# Design review: a minibinder against Salinibacter ruber HypA/HybF

Target, the Zn finger protein HypA/HybF involved in hydrogenase expression, from Salinibacter ruber: MAKQTMEDPLLTIELVPKTSWCSNVRSRVSKEQWDMIRRDVYQRAGYKCEVCGGKGPEHPVECHEQWAYHDDAHVQELRRMLALCPSCHRVKHIGKAAVDGKMEEAIRHLKNVNGWTVDQAGLYVERAFKKWRTRSQHRWTVDTSILEEQFDVTV

Starting design, a 73-residue minibinder: MRSLERYGVSSEVSERVARVAPEWYREAFGSDEDSERFRRFARSLARYAQSDGADLDRVERFVRLLFRYLAAQ

Here is the predicted structure of the unmutated complex.
Amino acid sequence: MAKQTMEDPLLTIELVPKTSWCSNVRSRVSKEQWDMIRRDVYQRAGYKCEVCGGKGPEHPVECHEQWAYHDDAHVQELRRMLALCPSCHRVKHIGKAAVDGKMEEAIRHLKNVNGWTVDQAGLYVERAFKKWRTRSQHRWTVDTSILEEQFDVTV
Amino acid sequence: MRSLERYGVSSEVSERVARVAPEWYREAFGSDEDSERFRRFARSLARYAQSDGADLDRVERFVRLLFRYLAAQ
């Protein structure tokens, strides 16, 4: 795996600010719409992880909502939907990984995908939580326009 | 909490993990106790903290931030 800088990671941790739009796409659409969205996402990805190219042992990929946070305007933008292997998806949700006793596994995967040292991965984790704290001091508006554009779904 | 030293964890790492892990568990789960869930968390944290090149002060810092995050969920 090619080494990534700390400013341009291949695999990221994504922590939702406590002050953001607390609903996710899955909770805002019908089961039929969600199944349509994730089926399309998996098929476009060829059932392989869009970050690391890997796949899970029981199910190859899971559907992940990738949000971008525009810190100047405080806009939370749904950037895209991704197919992620369980290992990459666990990194995205490192808080759940910790509760599940899989924090070391998640950080090791983060390190390996980005080509980092243990210390670099640890620094990135610390920075991710600091960023969450800073962003949680602001209110956020939501932009989900991509859903209508890509999936013909209105929320 | 059971000693982590039986899993090959040094006394320093075991003490550092023991200091932060109970606070996190209590903040995240209130008075509810699941000794198996807590042990899995503590063991996983200790394995990471023992990794060659890990900075124990940084680990303690991000674990404290982690449970602030979990308490806010």
């Amino acid at each position: 795996m090619a080494k990534q800088t700390m400013e341009d990671p291949l695999l990221t941790i994504e922590l939702v600010p406590k002050t953001s739009w607390c609903s996710n796409v899955r909770s805002r659409v019908s089961k039929e719409q969600w199944d349509m969205i994730r089926r399309d996402v998996y098929q476009r990805a060829g059932y392989k992880c869009e970050v690391c190219g890997g796949k899970g042992p029981e199910h190859p990929v899971e559907c992940h909502e990738q949000w971008a946070y525009h810190d100047d305007a405080h806009v939370q933008e749904l950037r895209r939907m991704l197919a992620l292997c369980p290992s990459c998806h666990r990194v995205k949700h490192i808080g759940k990984a910790a509760v599940d006793g899989k924090m070391e596994e998640a950080i090791r995967h983060l390190k390996n995908v980005n080509g980092w040292t243990v210390d670099q991965a640890g620094l990135y984790v610390e920075r991710a939580f600091k960023k969450w704290r800073t962003r949680s001091q602001h209110r956020w508006t939501v932009d989900t326009s991509i859903l209508e554009e890509q999936f013909d779904v209105t929320v | 909490m059971r000693s982590l030293e039986r899993y090959g964890v040094s006394s320093e790492v075991s003490e550092r993990v023991a200091r932060v892990a109970p606070e996190w568990y209590r903040e995240a789960f209130g008075s509810d106790e699941d000794s198996e869930r807590f042990r899995r968390f503590a063991r996983s944290l200790a394995r990471y903290a023992q990794s060659d090149g890990a900075d124990l002060d940084r680990v303690e810092r991000f674990v404290r931030l982690l449970f602030r995050y979990l308490a806010a969920q």

The site is mostly helical. One stretch of the target, G95 to I107, offers small or nonpolar residues such as A98, V99 and M103. Another, V118 to R133, runs from acidic D119 and E126 to aromatic F129 and W132 and basic K130 and R133.

The binder meets this surface mainly with helices 3 and 4. On helix 3, F41, L45 and Y48 supply packing, while S44 hydrogen-bonds to the target backbone. On helix 4, R58 and R61 form salt bridges with the target's acids, and F62, L65, L66 and Y69 make a largely nonpolar face.

All structures here are computed models, and every binding outcome is a prediction drawn from them. Each variant is made from and compared with the baseline, the best design so far.

## L66->F

Checked in silico, L66->F looks like a downgrade. In helix 4, L66 rests against target A98 and F129. Phenylalanine keeps both and reaches target V99, and binder R40 gains a hydrogen bond to the backbone of target D100. However, binder F41 loses target A98 and binder Y69 loses target L15. The larger ring may make room for itself at its neighbors' expense. L66 stays.

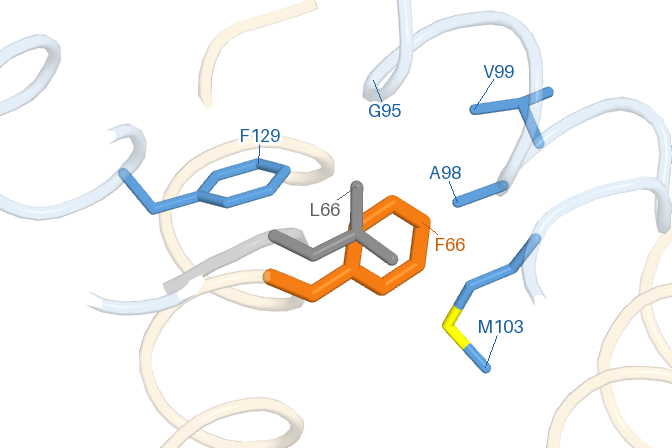
L66->F is shown beside target A98, V99 and F129, with the old side chain gray, the new one orange and target residues blue. Only one of the repeated predictions is pictured each time, with dashes for its possible hydrogen bonds; the description keeps to bonds found in a majority of the models.

## F29->L

The mutation under evaluation is F29->L, and the result is predicted to be a far looser binder than the baseline. F29 reaches from helix 2 to target V99. With leucine there, the binder cannot be placed reliably on the target. Leucine is still hydrophobic, so the ring's size or shape may matter, either for this contact or for the binder's own fold. F29 is retained.

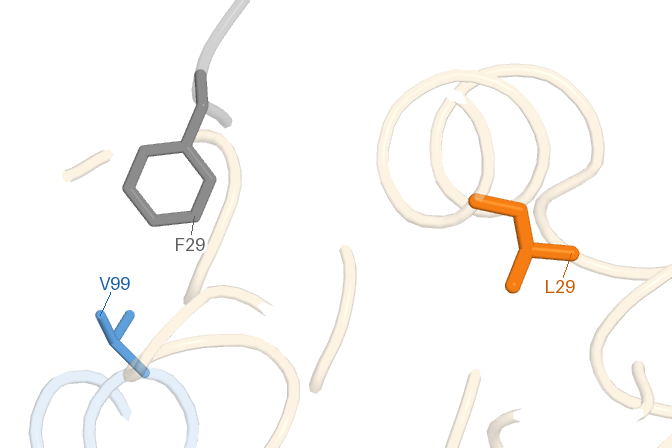
F29->L is shown near target V99, with the variant superimposed on the baseline pose.

## D52->R

D52->R pushes predicted binding sharply downward. Binder D52 sits in a loop and only grazes target V118, yet the arginine variant has no dependable binding mode. That slight contact does not explain the loss, though reversing the charge might disturb the loop. The mutation is dropped.

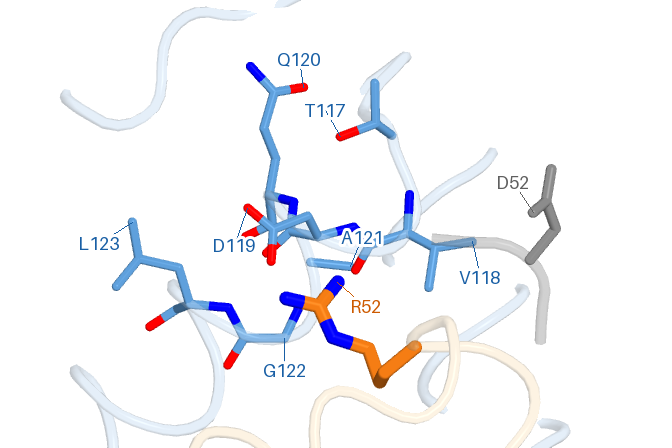
D52->R is overlaid on the baseline pose near target V118 and D119.

## L45->F, L66->V and R68->L

Following L45->F, L66->V and R68->L, the binder is expected to bind far more weakly. In the baseline, L45 contacts target M103, L66 contacts target A98 and F129, and R68 lies near the like charge of target R133. The variant yields no trustworthy complex. Resizing two packing residues could outweigh any relief from repulsion, but the effects cannot be separated. None of the three is kept.

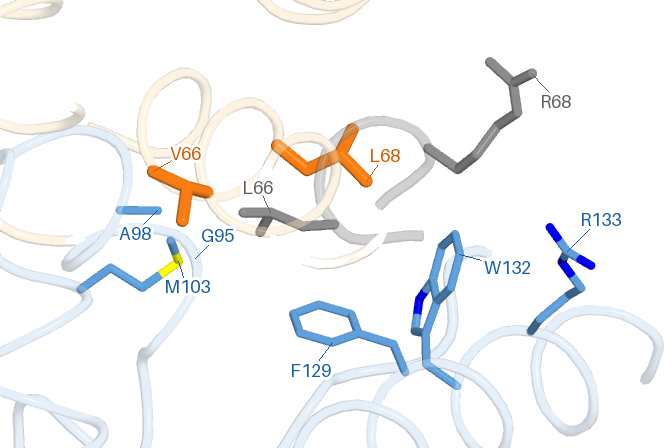
R68->L and L66->V are overlaid on the baseline pose beside target A98, F129 and R133.

## R37->Y

On computational inspection, R37->Y looks like a large downgrade. R37, in helix 3, makes only glancing contact with target V99, and with tyrosine the binder's placement becomes uncertain. The contacts offer no clear cause. The starting design remains the baseline.

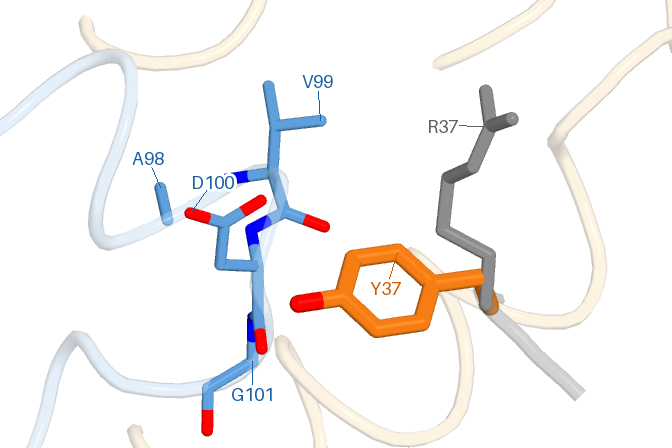
R37->Y is superimposed on the baseline pose beside target V99 and D100.

## F41->L, A54->L and R61->A

Here the mutations are F41->L, A54->L and R61->A, and the modeled binder is much looser than the baseline. Beforehand, F41 leans on target A98, loop residue A54 brushes target V118, and R61 forms a salt bridge with target E126. No reliable arrangement emerges afterward. Alanine cannot keep that bridge, which is one plausible cost, but either leucine could also contribute. The set is discarded.

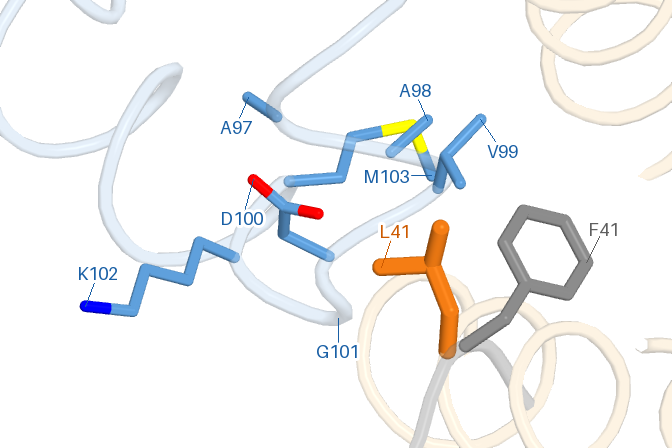
F41->L is shown near target A98, V99 and M103, with the variant laid over the baseline pose.

## R39->Y, F62->V and L65->E

Together, R39->Y, F62->V and L65->E push predicted binding upward. On helix 4, E65 keeps the leucine's packing against target F129 and K130 and adds a salt bridge to target R133. Glutamate seems suited to this spot, since its methylene groups can pack while its carboxylate meets a basic patch.

Where F62 touches target V125 and E126, the smaller V62 touches G122 and E126, and binder R58 gains packing against target D119. Position 39 in helix 3 has no persistent target contact as either residue. The new salt bridge is an appealing explanation, but no variant isolates it. All three mutations enter the baseline.

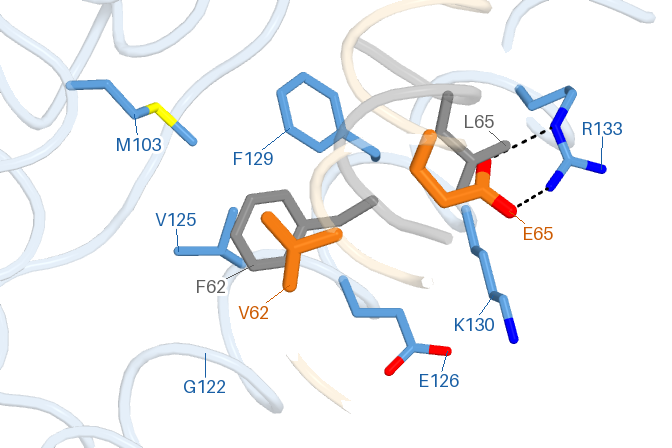
F62->V and L65->E are shown with target G122, E126, F129, K130 and R133.

## S44->L, D55->E and R68->Q

After S44->L, D55->E and R68->Q, computed binding is far weaker. The hydroxyl of binder S44 can serve the backbone of target G101, M103 and E104, and its hydrogen bonds there disappear with leucine, which keeps only packing against M103. Binder E55 scarcely reaches target D119, while Q68 replaces a like-charge pairing with a hydrogen bond to target R133. Binder Y48 also loses target E104, and binder L70 loses target V99. The missing backbone bonds are a likely cost, although the mutations are confounded. The baseline stands.

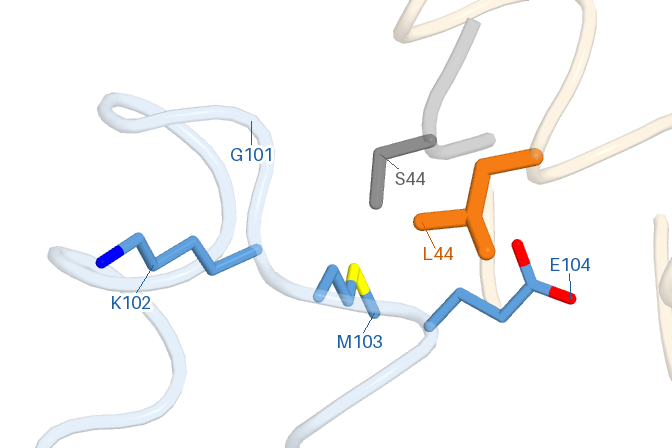
S44->L is shown against target G101, M103 and E104.

## D55->N

Checked in silico, D55->N looks like a wash. Binder loop residue D55 lies close to another acid, target D119. Neutral asparagine removes that pairing and packs against D119, but binder R58 loses its own packing there. The two effects may cancel, and D55 stays.

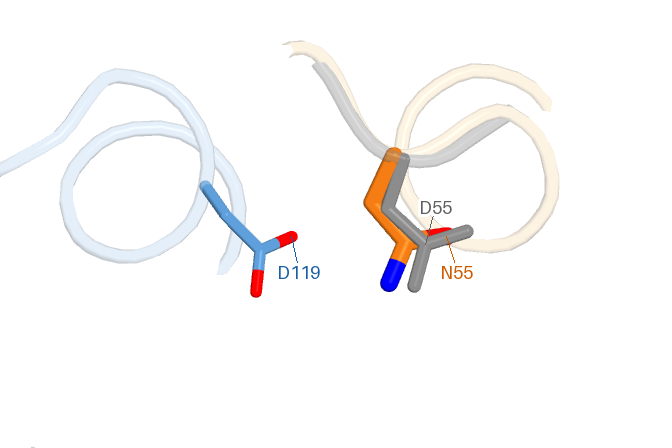
D55->N is shown next to target D119.

## Y48->H

With Y48->H under evaluation, the prediction is a far looser binder than the baseline. Y48 on helix 3 lies against target E104 and I107, whereas histidine only skims target I107 and V118. Nearby, binder S44 loses its packing on target G101 and its bond to the M103 backbone, and binder R47 loses packing on target E104.

New contacts form from binder D52, D55 and Q73 to target V118, D119 and W21, respectively, but do not compensate. The smaller, more polar ring probably seats helix 3 less well. Y48 is retained.

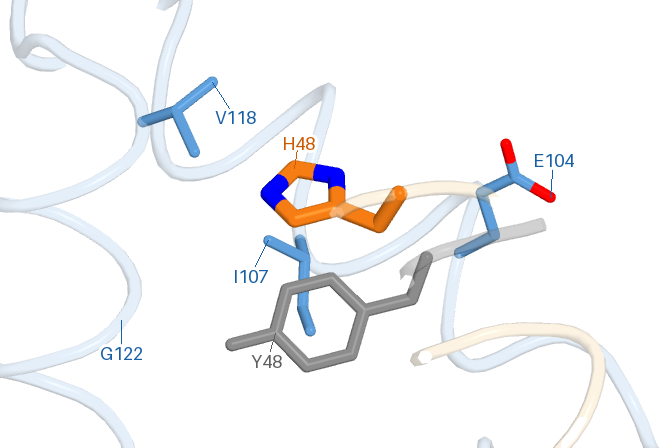
Y48->H is shown among target E104, I107 and V118.

## R58->N, R61->A and A72->L

Basically, R58->N, R61->A and A72->L send expected binding steeply downward. In the baseline, R58 lies along target D119, G122 and L123 and forms salt bridges with D119 and E126. Binder R61 also pairs with target E126, and A72 touches target W132. The variant has no convincing placement. Removing both positive charges from this acidic patch is a plausible cause, though added bulk at 72 may matter too. Nothing is carried forward.

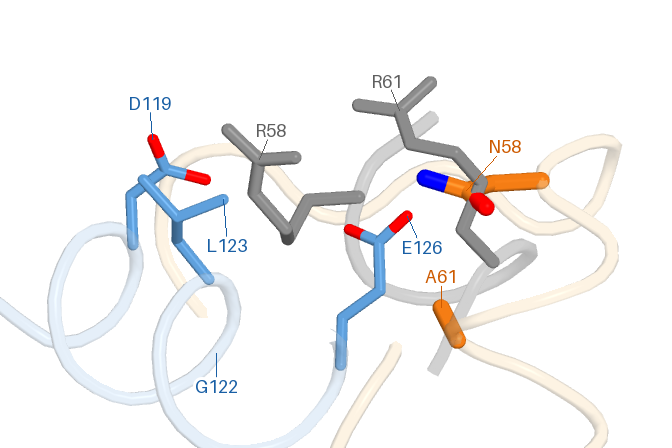
R58->N and R61->A are overlaid on the baseline pose with target D119, G122, L123 and E126.

## F41->M, S51->A and R58->D

Following F41->M, S51->A and R58->D, the binder is predicted to bind much more weakly. M41 hardly reaches target A98 and V99, which F41 contacts, and A51 gives up the loop serine's contact with target V118. D58 replaces the arginine's salt bridges with a negative charge near target D119.

Binder S44 also loses its bond to the backbone of target E104, V62 loses target E126, and D55 no longer sits near target D119. Charge reversal at 58 is a likely liability, but it is not tested alone. The baseline is unchanged.

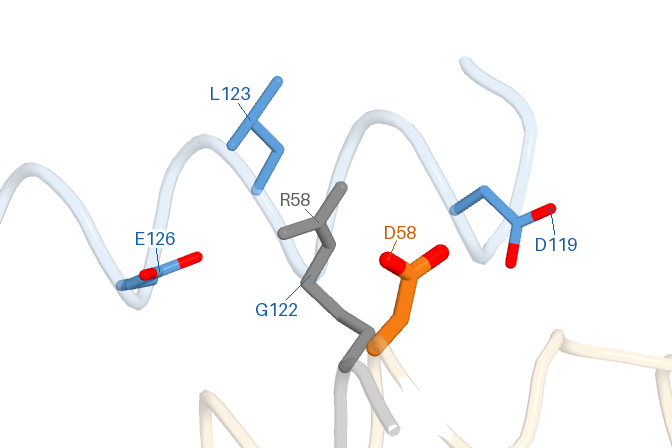
R58->D is shown with target D119, G122, L123 and E126.

## Y48->F, R58->K and Y69->Q

In the models, the combination of Y48->F, R58->K and Y69->Q looks like a major downgrade. Baseline Y48 contacts target E104 and I107, R58 bridges to target D119 and E126, and Y69 nestles among target L15, G95, F129 and W132. The variant's pose is too uncertain to assign new contacts. Glutamine removes a ring from an aromatic neighborhood, which could be costly, but the two more conservative mutations cannot be cleared. All three are dropped.

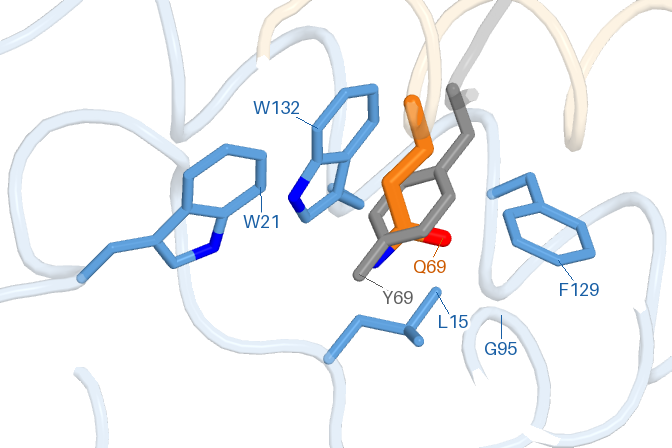
Y69->Q is shown with target L15, G95, F129 and W132.

## Y69->W

This variant carries Y69->W alone, and it is predicted to be a tighter binder than the baseline. Near the end of helix 4, tryptophan keeps the contacts with target G95, F129 and W132 but loses L15, while binder L70 loses target V99. Since no new partner appears, the gain may come from a broader ring covering the glycine and the target's aromatics more fully. W69 joins the baseline.

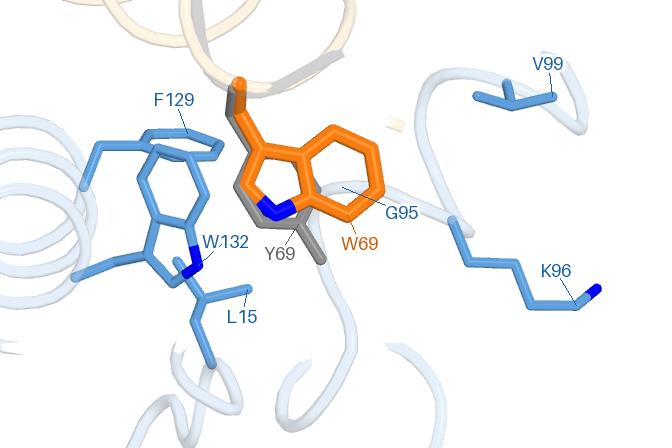
Y69->W is shown with target L15, G95, F129 and W132.

## R40->Y, F41->Y and R68->F

R40->Y, F41->Y and R68->F drive modeled binding far downward. Binder position 40 stays marginal, near target D100 and G101. Y41 contacts target V99 in place of A98, and binder S44 loses its bond to the backbone of target M103. F68 keeps the packing against target R133 without the like charge, but binder R64 now approaches that arginine. A shift in helix 3 may be responsible, though no single mutation can be blamed. The set is not kept.

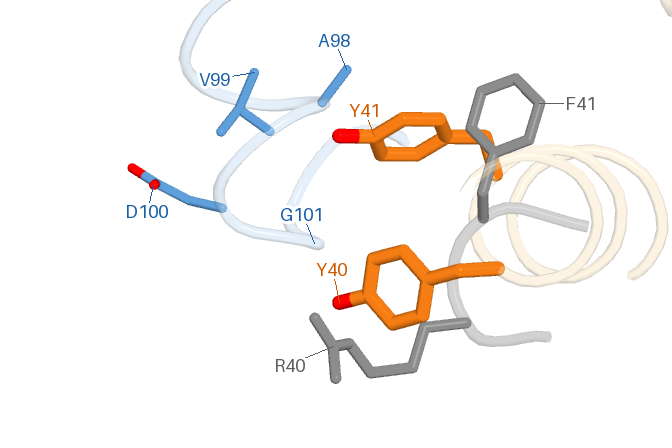
R40->Y and F41->Y are shown near target A98, V99, D100 and G101, with the old binder superimposed on the new pose.

## D55->S

Following D55->S, the binder is expected to bind far more weakly. Serine exchanges the loop's like-charge pairing with target D119 for a hydrogen bond to it. That would ordinarily seem favorable, so the contacts do not account for the result. D55 stays.

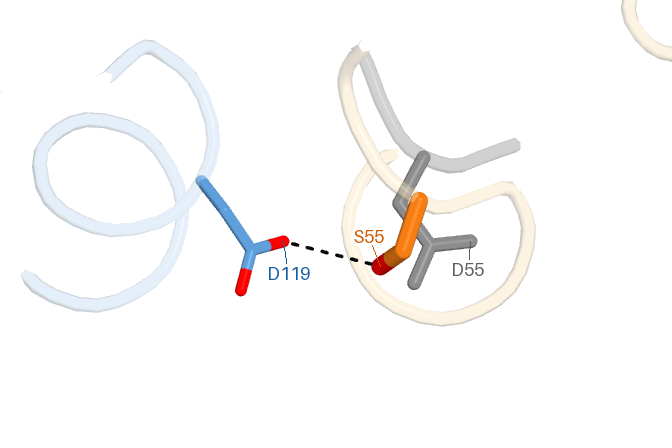
D55->S is shown next to target D119.

## The design with R39->Y, F62->V, L65->E and Y69->W

The best design overall carries these four mutations. It is predicted to bind far better than the starting design, and its interface is modeled with confidence.

Final sequence: MRSLERYGVSSEVSERVARVAPEWYREAFGSDEDSERFYRFARSLARYAQSDGADLDRVERVVRELFRWLAAQ

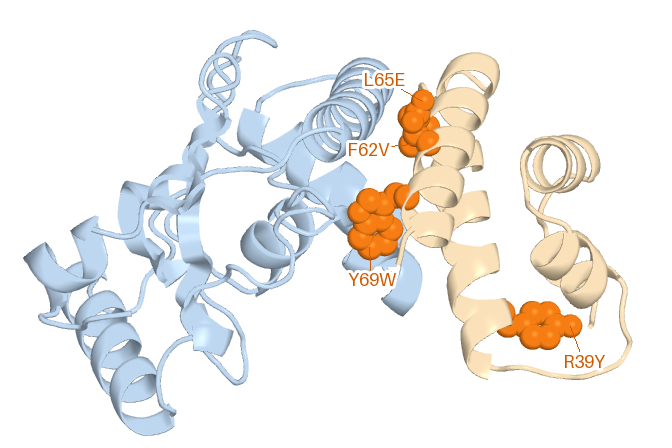
The whole final complex is shown with the target pale blue, the binder pale orange and the side chains that differ from the start as orange spheres.

## What this target wants from a binder

Along binder helix 4, the predictions favor charges that complement the target: R58 and R61 facing the acidic patch of target D119 and E126, and E65 facing target R133. The evidence for these comes from combined mutations, as does that for compact V62. Single mutations support a large aromatic at 69, preferably tryptophan, against target G95, F129 and W132, and leucine over phenylalanine at 66.

On helix 3, the models favor tyrosine over histidine at 48, against target E104, I107 and V118. Less directly, they support F41 on target A98, L45 on target M103, and a small hydrogen-bonding serine at 44 beside the target backbone.

The predictions argue against removing the arginines at 58 and 61 or shrinking the rings at 29 and 48. They also call for care at the edges of the interface, where R37->Y and D52->R each fare far worse despite little initial contact. No variant that removes the like charge at binder D55 or R68 improves predicted binding, so an apparent repulsion is not by itself a reason to mutate.